# Reshaping a minibinder for D,D-heptose 1,7-bisphosphate phosphatase

Our target is bacterial D,D-heptose 1,7-bisphosphate phosphatase.

Here is the target sequence: MPNDKNSHSLNKNKALFLDRDGVINYDYGYVYKKENFIFRSEIFDICKKALFYKFKIIIITNQSGIGQNLYTKKDFDLLNKFMIEKFTAKKIQISDVYYCPYHPIKGKGKYLKDSYNRKPNPGMLIQASREHLINLNESIMIGDKETDYKAAISAKLKYYIDANQKDWDQKFFKLIYDLRKNKCDNEHNN

And here is our starting minibinder, 64 residues long: MSLRISYDPRAGRFVSVRRSDAGREFTDDEQRSISDFFKSSRDEARAAFAAGRDGVMTFTWRKR

Folding the sequences together gives this model.
Amino acid sequence: MPNDKNSHSLNKNKALFLDRDGVINYDYGYVYKKENFIFRSEIFDICKKALFYKFKIIIITNQSGIGQNLYTKKDFDLLNKFMIEKFTAKKIQISDVYYCPYHPIKGKGKYLKDSYNRKPNPGMLIQASREHLINLNESIMIGDKETDYKAAISAKLKYYIDANQKDWDQKFFKLIYDLRKNKCDNEHNN
Amino acid sequence: MSLRISYDPRAGRFVSVRRSDAGREFTDDEQRSISDFFKSSRDEARAAFAAGRDGVMTFTWRKR
């Protein structure tokens, strides 16, 4: 009988999961061109702090504009490359980007689908946890929509920051510091 | 050049962005300035809404 001694509840990595639109960039509807992509400047210090505490940074984004024929996969890939290059220029490594092009009502053709990867479903979070060996109980999600919150809850991710709150960056800094301090205190426990 | 943005504080989101130019890539300095402009515009709109003003508010950023 196989022995499951490699319990997935003991995954070693921690992640900061980020929605893109409304968290990394200002969202005003179907942003797909780099000349219209405006960073929320708080995100850079947030990401630097996460990397300092050894969190991987993983982006989880609904992109139903692809499935609605409002922009193409190529448009998304070019904007994604632009975004990653700007993070890299600030010495911020993004570990991965997960996207869902489906929409259960507005999707066209094969994109008309209630996908398990579309937030509020947890599919992209679960896939990222599996592929990057993430302990969701030690990980943080930042989102700006109820669907982000519901996806995090459904994935049993323990910590959530609402990017629409005043001082959301200060709330993040306190949370991640407290998580690291508590883990360090536990390691000093004989 | 200039950038006009509109924020709807009742809906809690930006509802339009319009550039006066052909849409060239912003420089890093422009990105920083525009990002601060978005943040301050939203903060102003939310404060006005909390003080009883309703309706969409429009703001203009101008390159110096």

Every structure and binding outcome we discuss is a computational prediction, and none has been measured.

## 1. R19K+E25F+F26L

We begin with three replacements. Binder R19, on the second strand, hydrogen-bonds to the backbone of target E35. In the following loop, E25 forms a salt bridge with target K34 and touches target F82, while F26 rests against target I38.

Taken together, these replacements appear to strongly disfavor binding, so the starting design remains our baseline. No reliable pose emerges, and we cannot assign the blame.

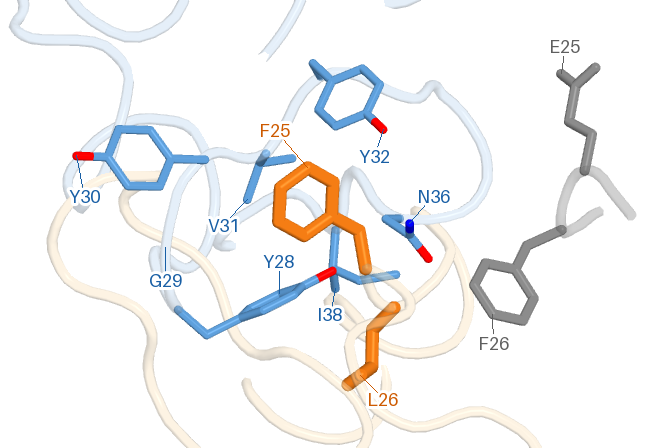
E25F and F26L overlaid on the earlier pose, with old side chains gray, new ones orange, and target residues, including Y28, N36 and I38, blue. In every panel, a dashed line is a polar contact in that particular model; the discussion ignores those that don't recur across predictions.

## 2. R19D

Now only binder R19 changes, the residue that bonds to the backbone of target E35.

Applied to this binder, R19D is predicted to be highly detrimental to binding. The mutant cannot be placed with confidence. Plausibly, aspartate fails to donate that hydrogen bond and also brings negative charge toward an acidic target residue.

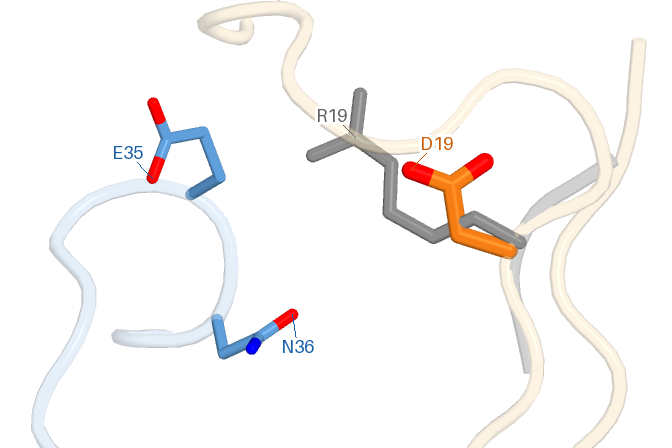
R19D beside target E35 and N36.

## 3. A22P+K39R+A51E

Binder A22 and A51 have no lasting contact with the target. K39, on the binder's first helix, touches target E42 and hydrogen-bonds through its backbone to target Y26.

This mutant is predicted to be about as good a binder as the baseline, which we keep. R39 retains the backbone bond and forms a salt bridge with target E42, while P22 and E51 stay out of contact. Exchanging one long, positive side chain for another seems tolerable here.

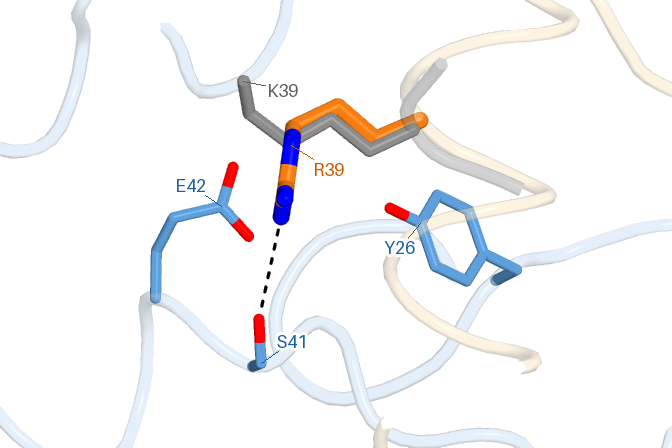
K39R with target Y26, S41 and E42.

## 4. D28S

Binder D28 sits early in the first helix, where it forms a salt bridge with target K86.

For D28S, predicted affinity falls relative to the baseline. Serine finds no steady partner, and the loss comes even though binder R32 no longer sits near the like charge of target K90. That suggests an acid is useful beside these target lysines.

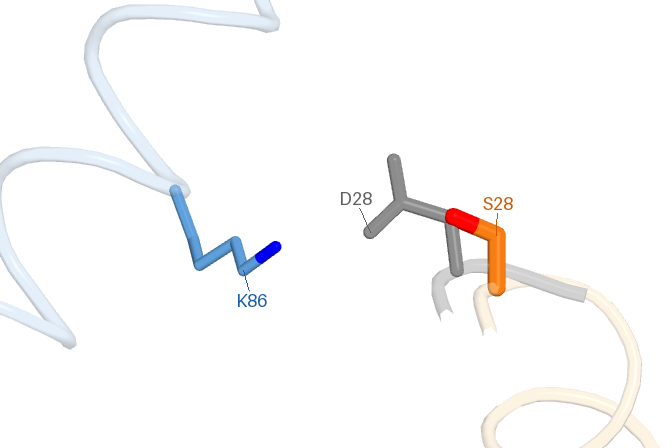
D28S next to target K86.

## 5. V17I+Q31Y+F38Y

On the binder's strand, V17 touches target Y28. On its helix, Q31 hydrogen-bonds to the backbone of target F37 and F39 and touches I38, while binder F38 nestles against target Y26, Y28 and I38.

Taken as a set, these replacements appear to disfavor binding. The pose shifts: I17 reaches target Y28, N36 and I38, but Y31 merely leans on target F39, and Y38 keeps only target Y26. Binder E25 also loses its salt bridge. The missing backbone bonds may matter, though too much moves to isolate a cause.

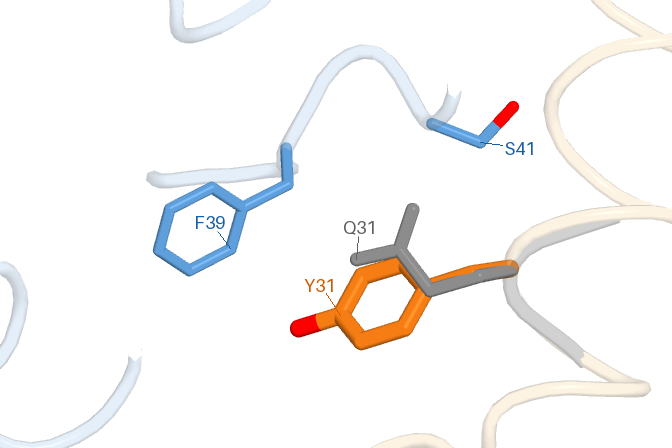
Q31Y near target F39 and S41, with the old binder overlaid on the new pose.

## 6. E25Q+Q31M+S35V

Binder E25 pairs with target K34, and Q31 bonds to the target backbone. Binder S35, a helical turn along, hydrogen-bonds to the backbone of target F39 and S41, and through its own backbone to target Y26.

This combination is predicted to be very harmful to binding, and it yields no trustworthy pose. Methionine and valine lack the polar groups they displace, so lost hydrogen bonding is a reasonable guess.

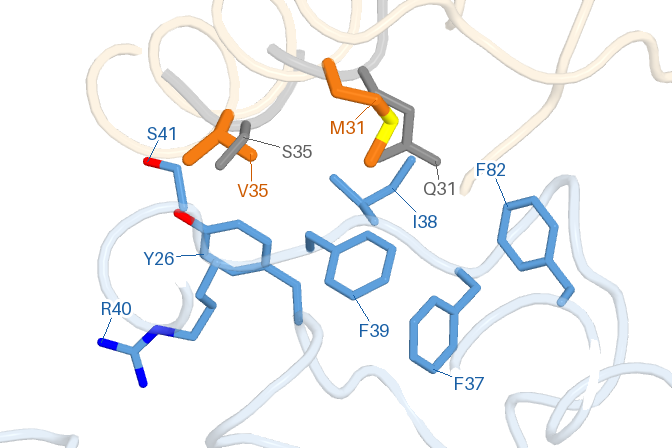
S35V and Q31M with target Y26, F82 and the stretch from F37 to S41.

## 7. I34Y+F38K+K39H

All three sites lie on the binder's helix. I34 touches target I38, F38 contacts target Y26, Y28 and I38, and K39 meets target Y26 and E42.

We get a far worse predicted binder than the baseline, with no dependable pose. Putting lysine's charge against a largely hydrophobic patch could be costly, but either companion replacement may contribute.

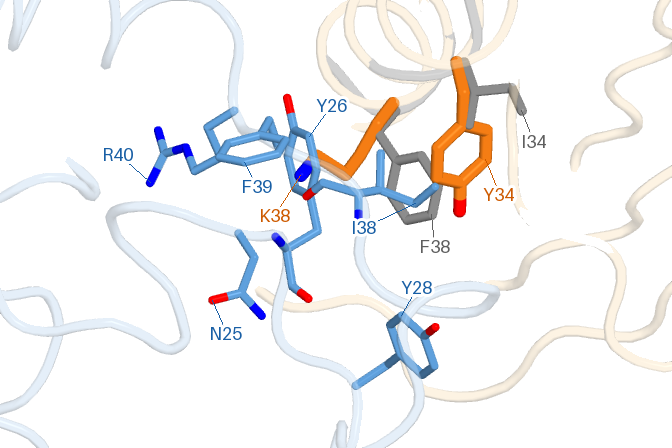
F38K and I34Y overlaid on the earlier pose, near target Y26, Y28 and I38.

## 8. E25W

Back in the binder's loop, E25 lies against target K34 and F82 and pairs with the lysine's charge.

For E25W, computed affinity drops sharply. Tryptophan still touches both residues but cannot form the salt bridge. Perhaps its large, rigid ring fits too poorly to repay that loss; the contacts alone do not settle it.

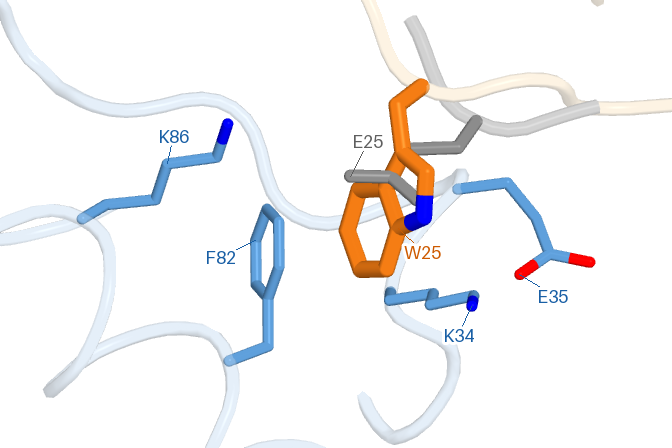
E25W among target K34, E35, F82 and K86.

## 9. F38M

Here we change only binder F38, whose ring sits against target Y26, Y28 and I38.

Taken on its own, F38M appears to favor binding in the predictions, and it becomes our new baseline. Methionine keeps target Y26 and I38 but gives up Y28. Nearby, binder S35 gains a hydrogen bond to target S41, and Q31 stops touching target I38. A flexible hydrophobic chain may let the helix settle more comfortably.

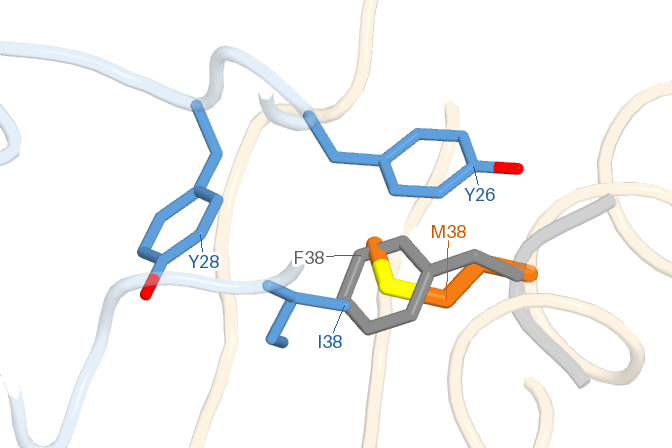
F38M against target Y26, Y28 and I38.

## 10. R24I

With M38 in place, we turn to binder R24, a loop residue that only grazes target E35.

Applied to this baseline, R24I is predicted to be severely detrimental to binding. Isoleucine makes no lasting contact, and other binder residues let go: F26 loses target I38, Q31 its bond to target F39, and K39 its bond to target Y26. So a residue with little direct contact may still help position its neighbors.

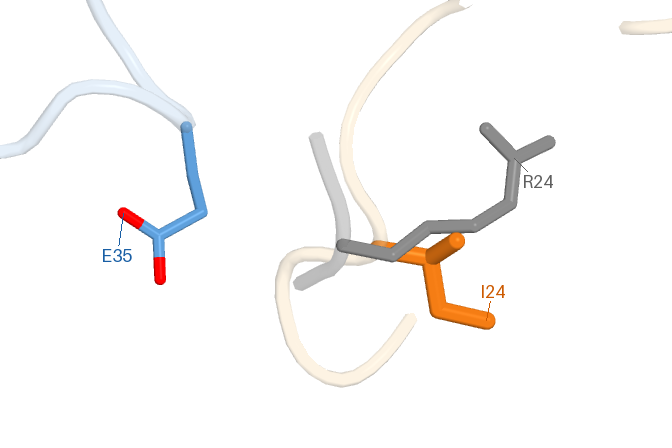
R24I near target E35.

## 11. Q31P

In our baseline, binder Q31 hydrogen-bonds to the backbone of target F37 and F39.

Q31P is expected to be a much weaker binder. Proline has no steady target contact, and the salt bridge from binder D28 to target K86 disappears too. Proline cannot supply glutamine's hydrogen bonds, and it may also distort the helix.

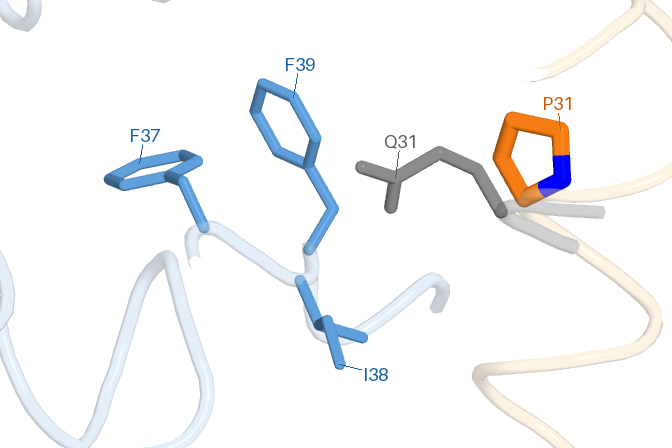
Q31P facing target F37, I38 and F39.

## 12. E25Y+S35A+K39S

Binder E25 now pairs with target K34 and K86 and touches F82. Binder S35 bonds to target Y26, F39 and S41, while binder K39 bonds to target Y26 and forms a salt bridge with E42.

For this mutant, predicted affinity falls far below the baseline. There is no convincing pose to inspect, but removing so many polar partners at once is a likely burden.

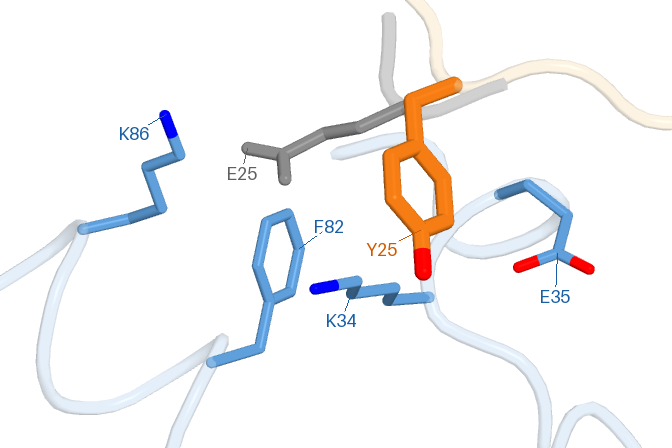
E25Y with target K34, E35, F82 and K86.

## 13. Q31R

We return to binder Q31 and its hydrogen bonds to the backbone of target F37 and F39.

By itself, Q31R appears to strongly disfavor predicted binding. Arginine keeps the bond to target F37 and reaches F82, but loses the F39 bond and approaches the positive charge of target K86. Both its length and its charge seem ill suited here.

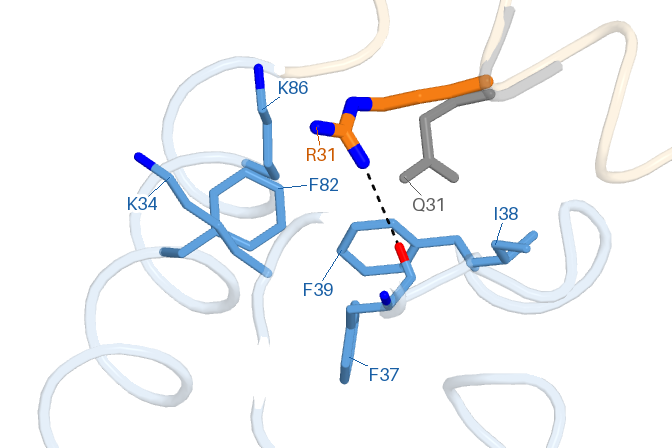
Q31R among target F37, F39, F82 and K86.

## 14. R42Y

Farther along the helix, binder R42 sits close to another positive residue, target R40.

R42Y is predicted to be highly damaging to binding. Tyrosine only brushes target N164. Meanwhile, binder Q31 loses its bond to target F39, S35 its bond to target Y26, and K39 its salt bridge to target E42. Why arginine supports these contacts is unclear, but notice that removing a like-charge pair need not help.

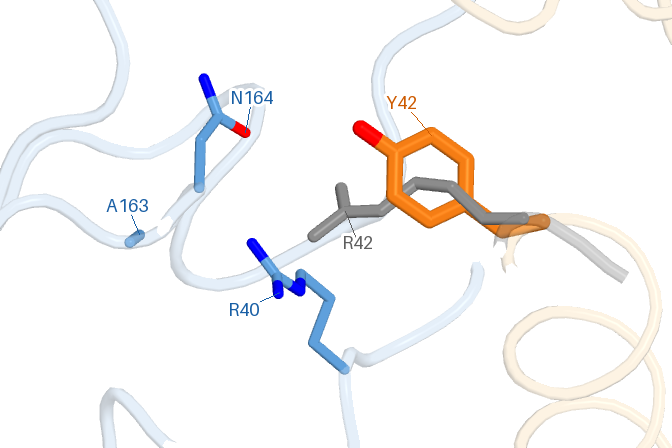
R42Y near target R40, A163 and N164.

## 15. E25L+D28E+Q31N

Binder E25 pairs with target K34 and K86 and touches F82. Binder D28 also pairs with target K86, and Q31 bonds to the backbone of target F37 and F39.

This mutant is a better predicted binder than the baseline, so all three replacements join F38M. L25 lies against target K34, E35 and F82, and E28 pairs with target K90. N31 keeps the backbone bond to target F39 while touching I38 and F39. Elsewhere, binder S35 gains a bond to target Y26 and drops one to S41, and binder K39 loses its bond to Y26.

Compact hydrophobic packing may compensate for the loop's lost salt bridges, but we cannot credit any single replacement.

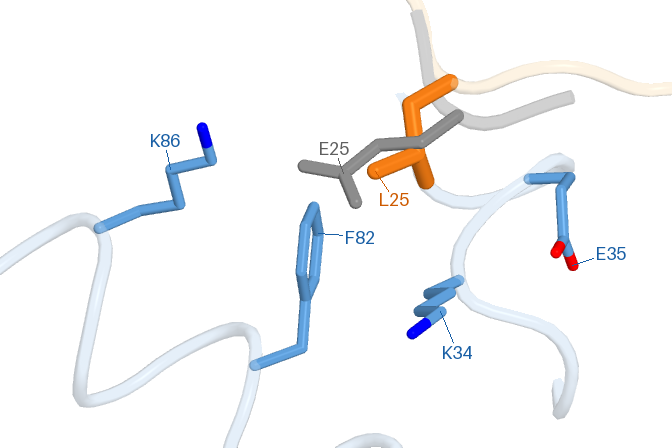
E25L among target K34, E35, F82 and K86.

## 16. F14A+R19H+G23R

On the binder's strand, F14 contacts target Y26 and Y28, and R19 bonds to the backbone of target E35. Binder G23, in the loop, scarcely reaches that same glutamate.

Relative to our new baseline, modelled affinity falls steeply, and the pose is uncertain. Alanine probably leaves the target tyrosines less covered, and replacing glycine could strain the loop.

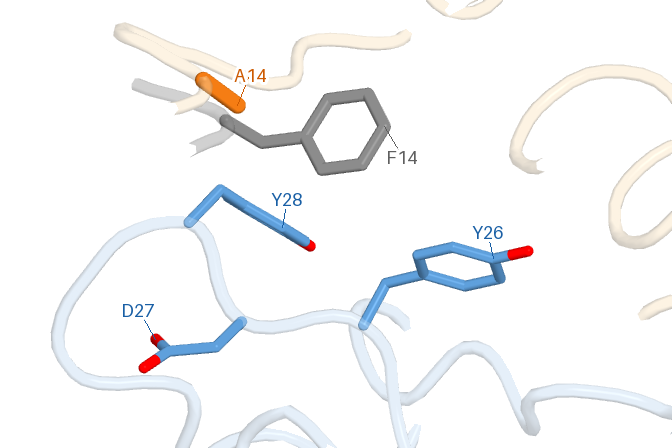
F14A overlaid on the earlier pose, beside target Y26, D27 and Y28.

## 17. R19H+F26Y+R42K

Binder R19 bonds to the backbone of target E35, F26 touches target I38, and R42 lies near target R40.

Together, these replacements appear to weigh heavily against predicted binding. Yet H19 keeps the backbone bond and adds one to target N36, and Y26 still touches target I38. K42 just skims target N164. These contacts do not explain the loss, although R42Y makes us suspect position 42.

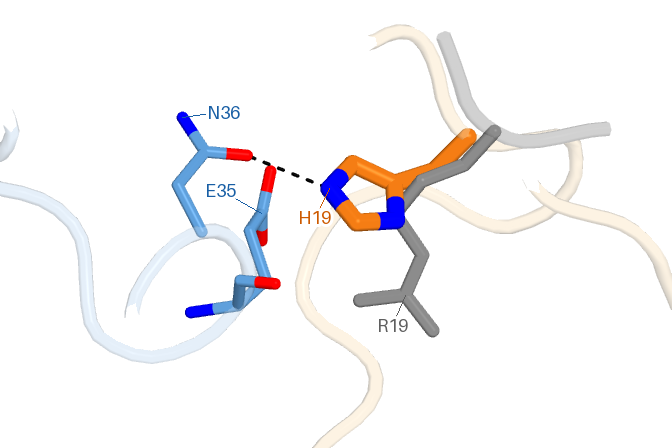
R19H with target E35 and N36.

## 18. F14D+E28A+K39V

Binder F14 covers target Y26 and Y28, while binder E28 and K39 form salt bridges with target K90 and E42, respectively.

This combination is predicted to be very detrimental to binding, and the baseline stands. No reliable pose is available. We can infer that neither salt bridge survives and that aspartate is a poor substitute for an aromatic ring, but we cannot separate those costs.

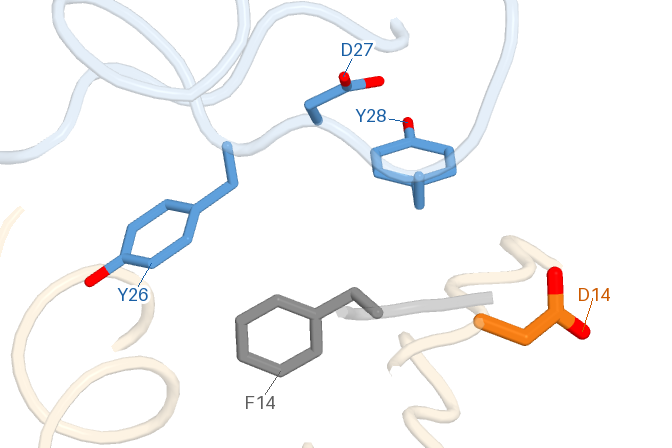
F14D overlaid on the earlier pose, beside target Y26, D27 and Y28.

## What this target wants from a binder

Our best design carries E25L+D28E+Q31N+F38M. It is predicted to bind far better than the start, with a confidently modelled interface.

Here is its sequence: MSLRISYDPRAGRFVSVRRSDAGRLFTEDENRSISDFMKSSRDEARAAFAAGRDGVMTFTWRKR

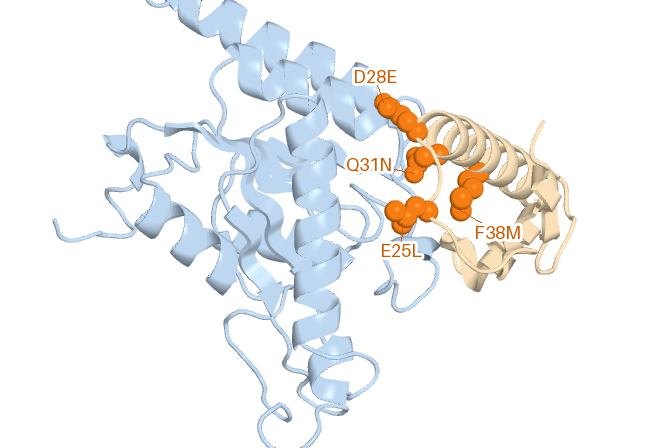
The whole final complex, with the target pale blue, the binder pale orange, and side chains that differ from the start as orange spheres.

The predictions favor hydrophobic cover for target Y26, Y28 and I38, supplied by binder F14, V17, F26, I34 and M38. Methionine at 38 is the only improvement we see in isolation. They also favor modest polar side chains, binder N31 and S35, that hydrogen-bond to the target backbone around F39.

Around that core, the favored binder has leucine at 25, an acid at 28 facing the target's lysines, and a positive residue at 39 facing target E42. It keeps arginine at 19, 24 and 42, where each single replacement tried brings a large predicted loss.

As for what to avoid in the binder, the predictions argue against tryptophan at 25, serine at 28, and proline or arginine at 31. More tentatively, since the evidence comes from combined replacements, they discourage other aromatic rings at 25, removing the ring at 14 or the hydroxyl at 35, and placing a charge at 38.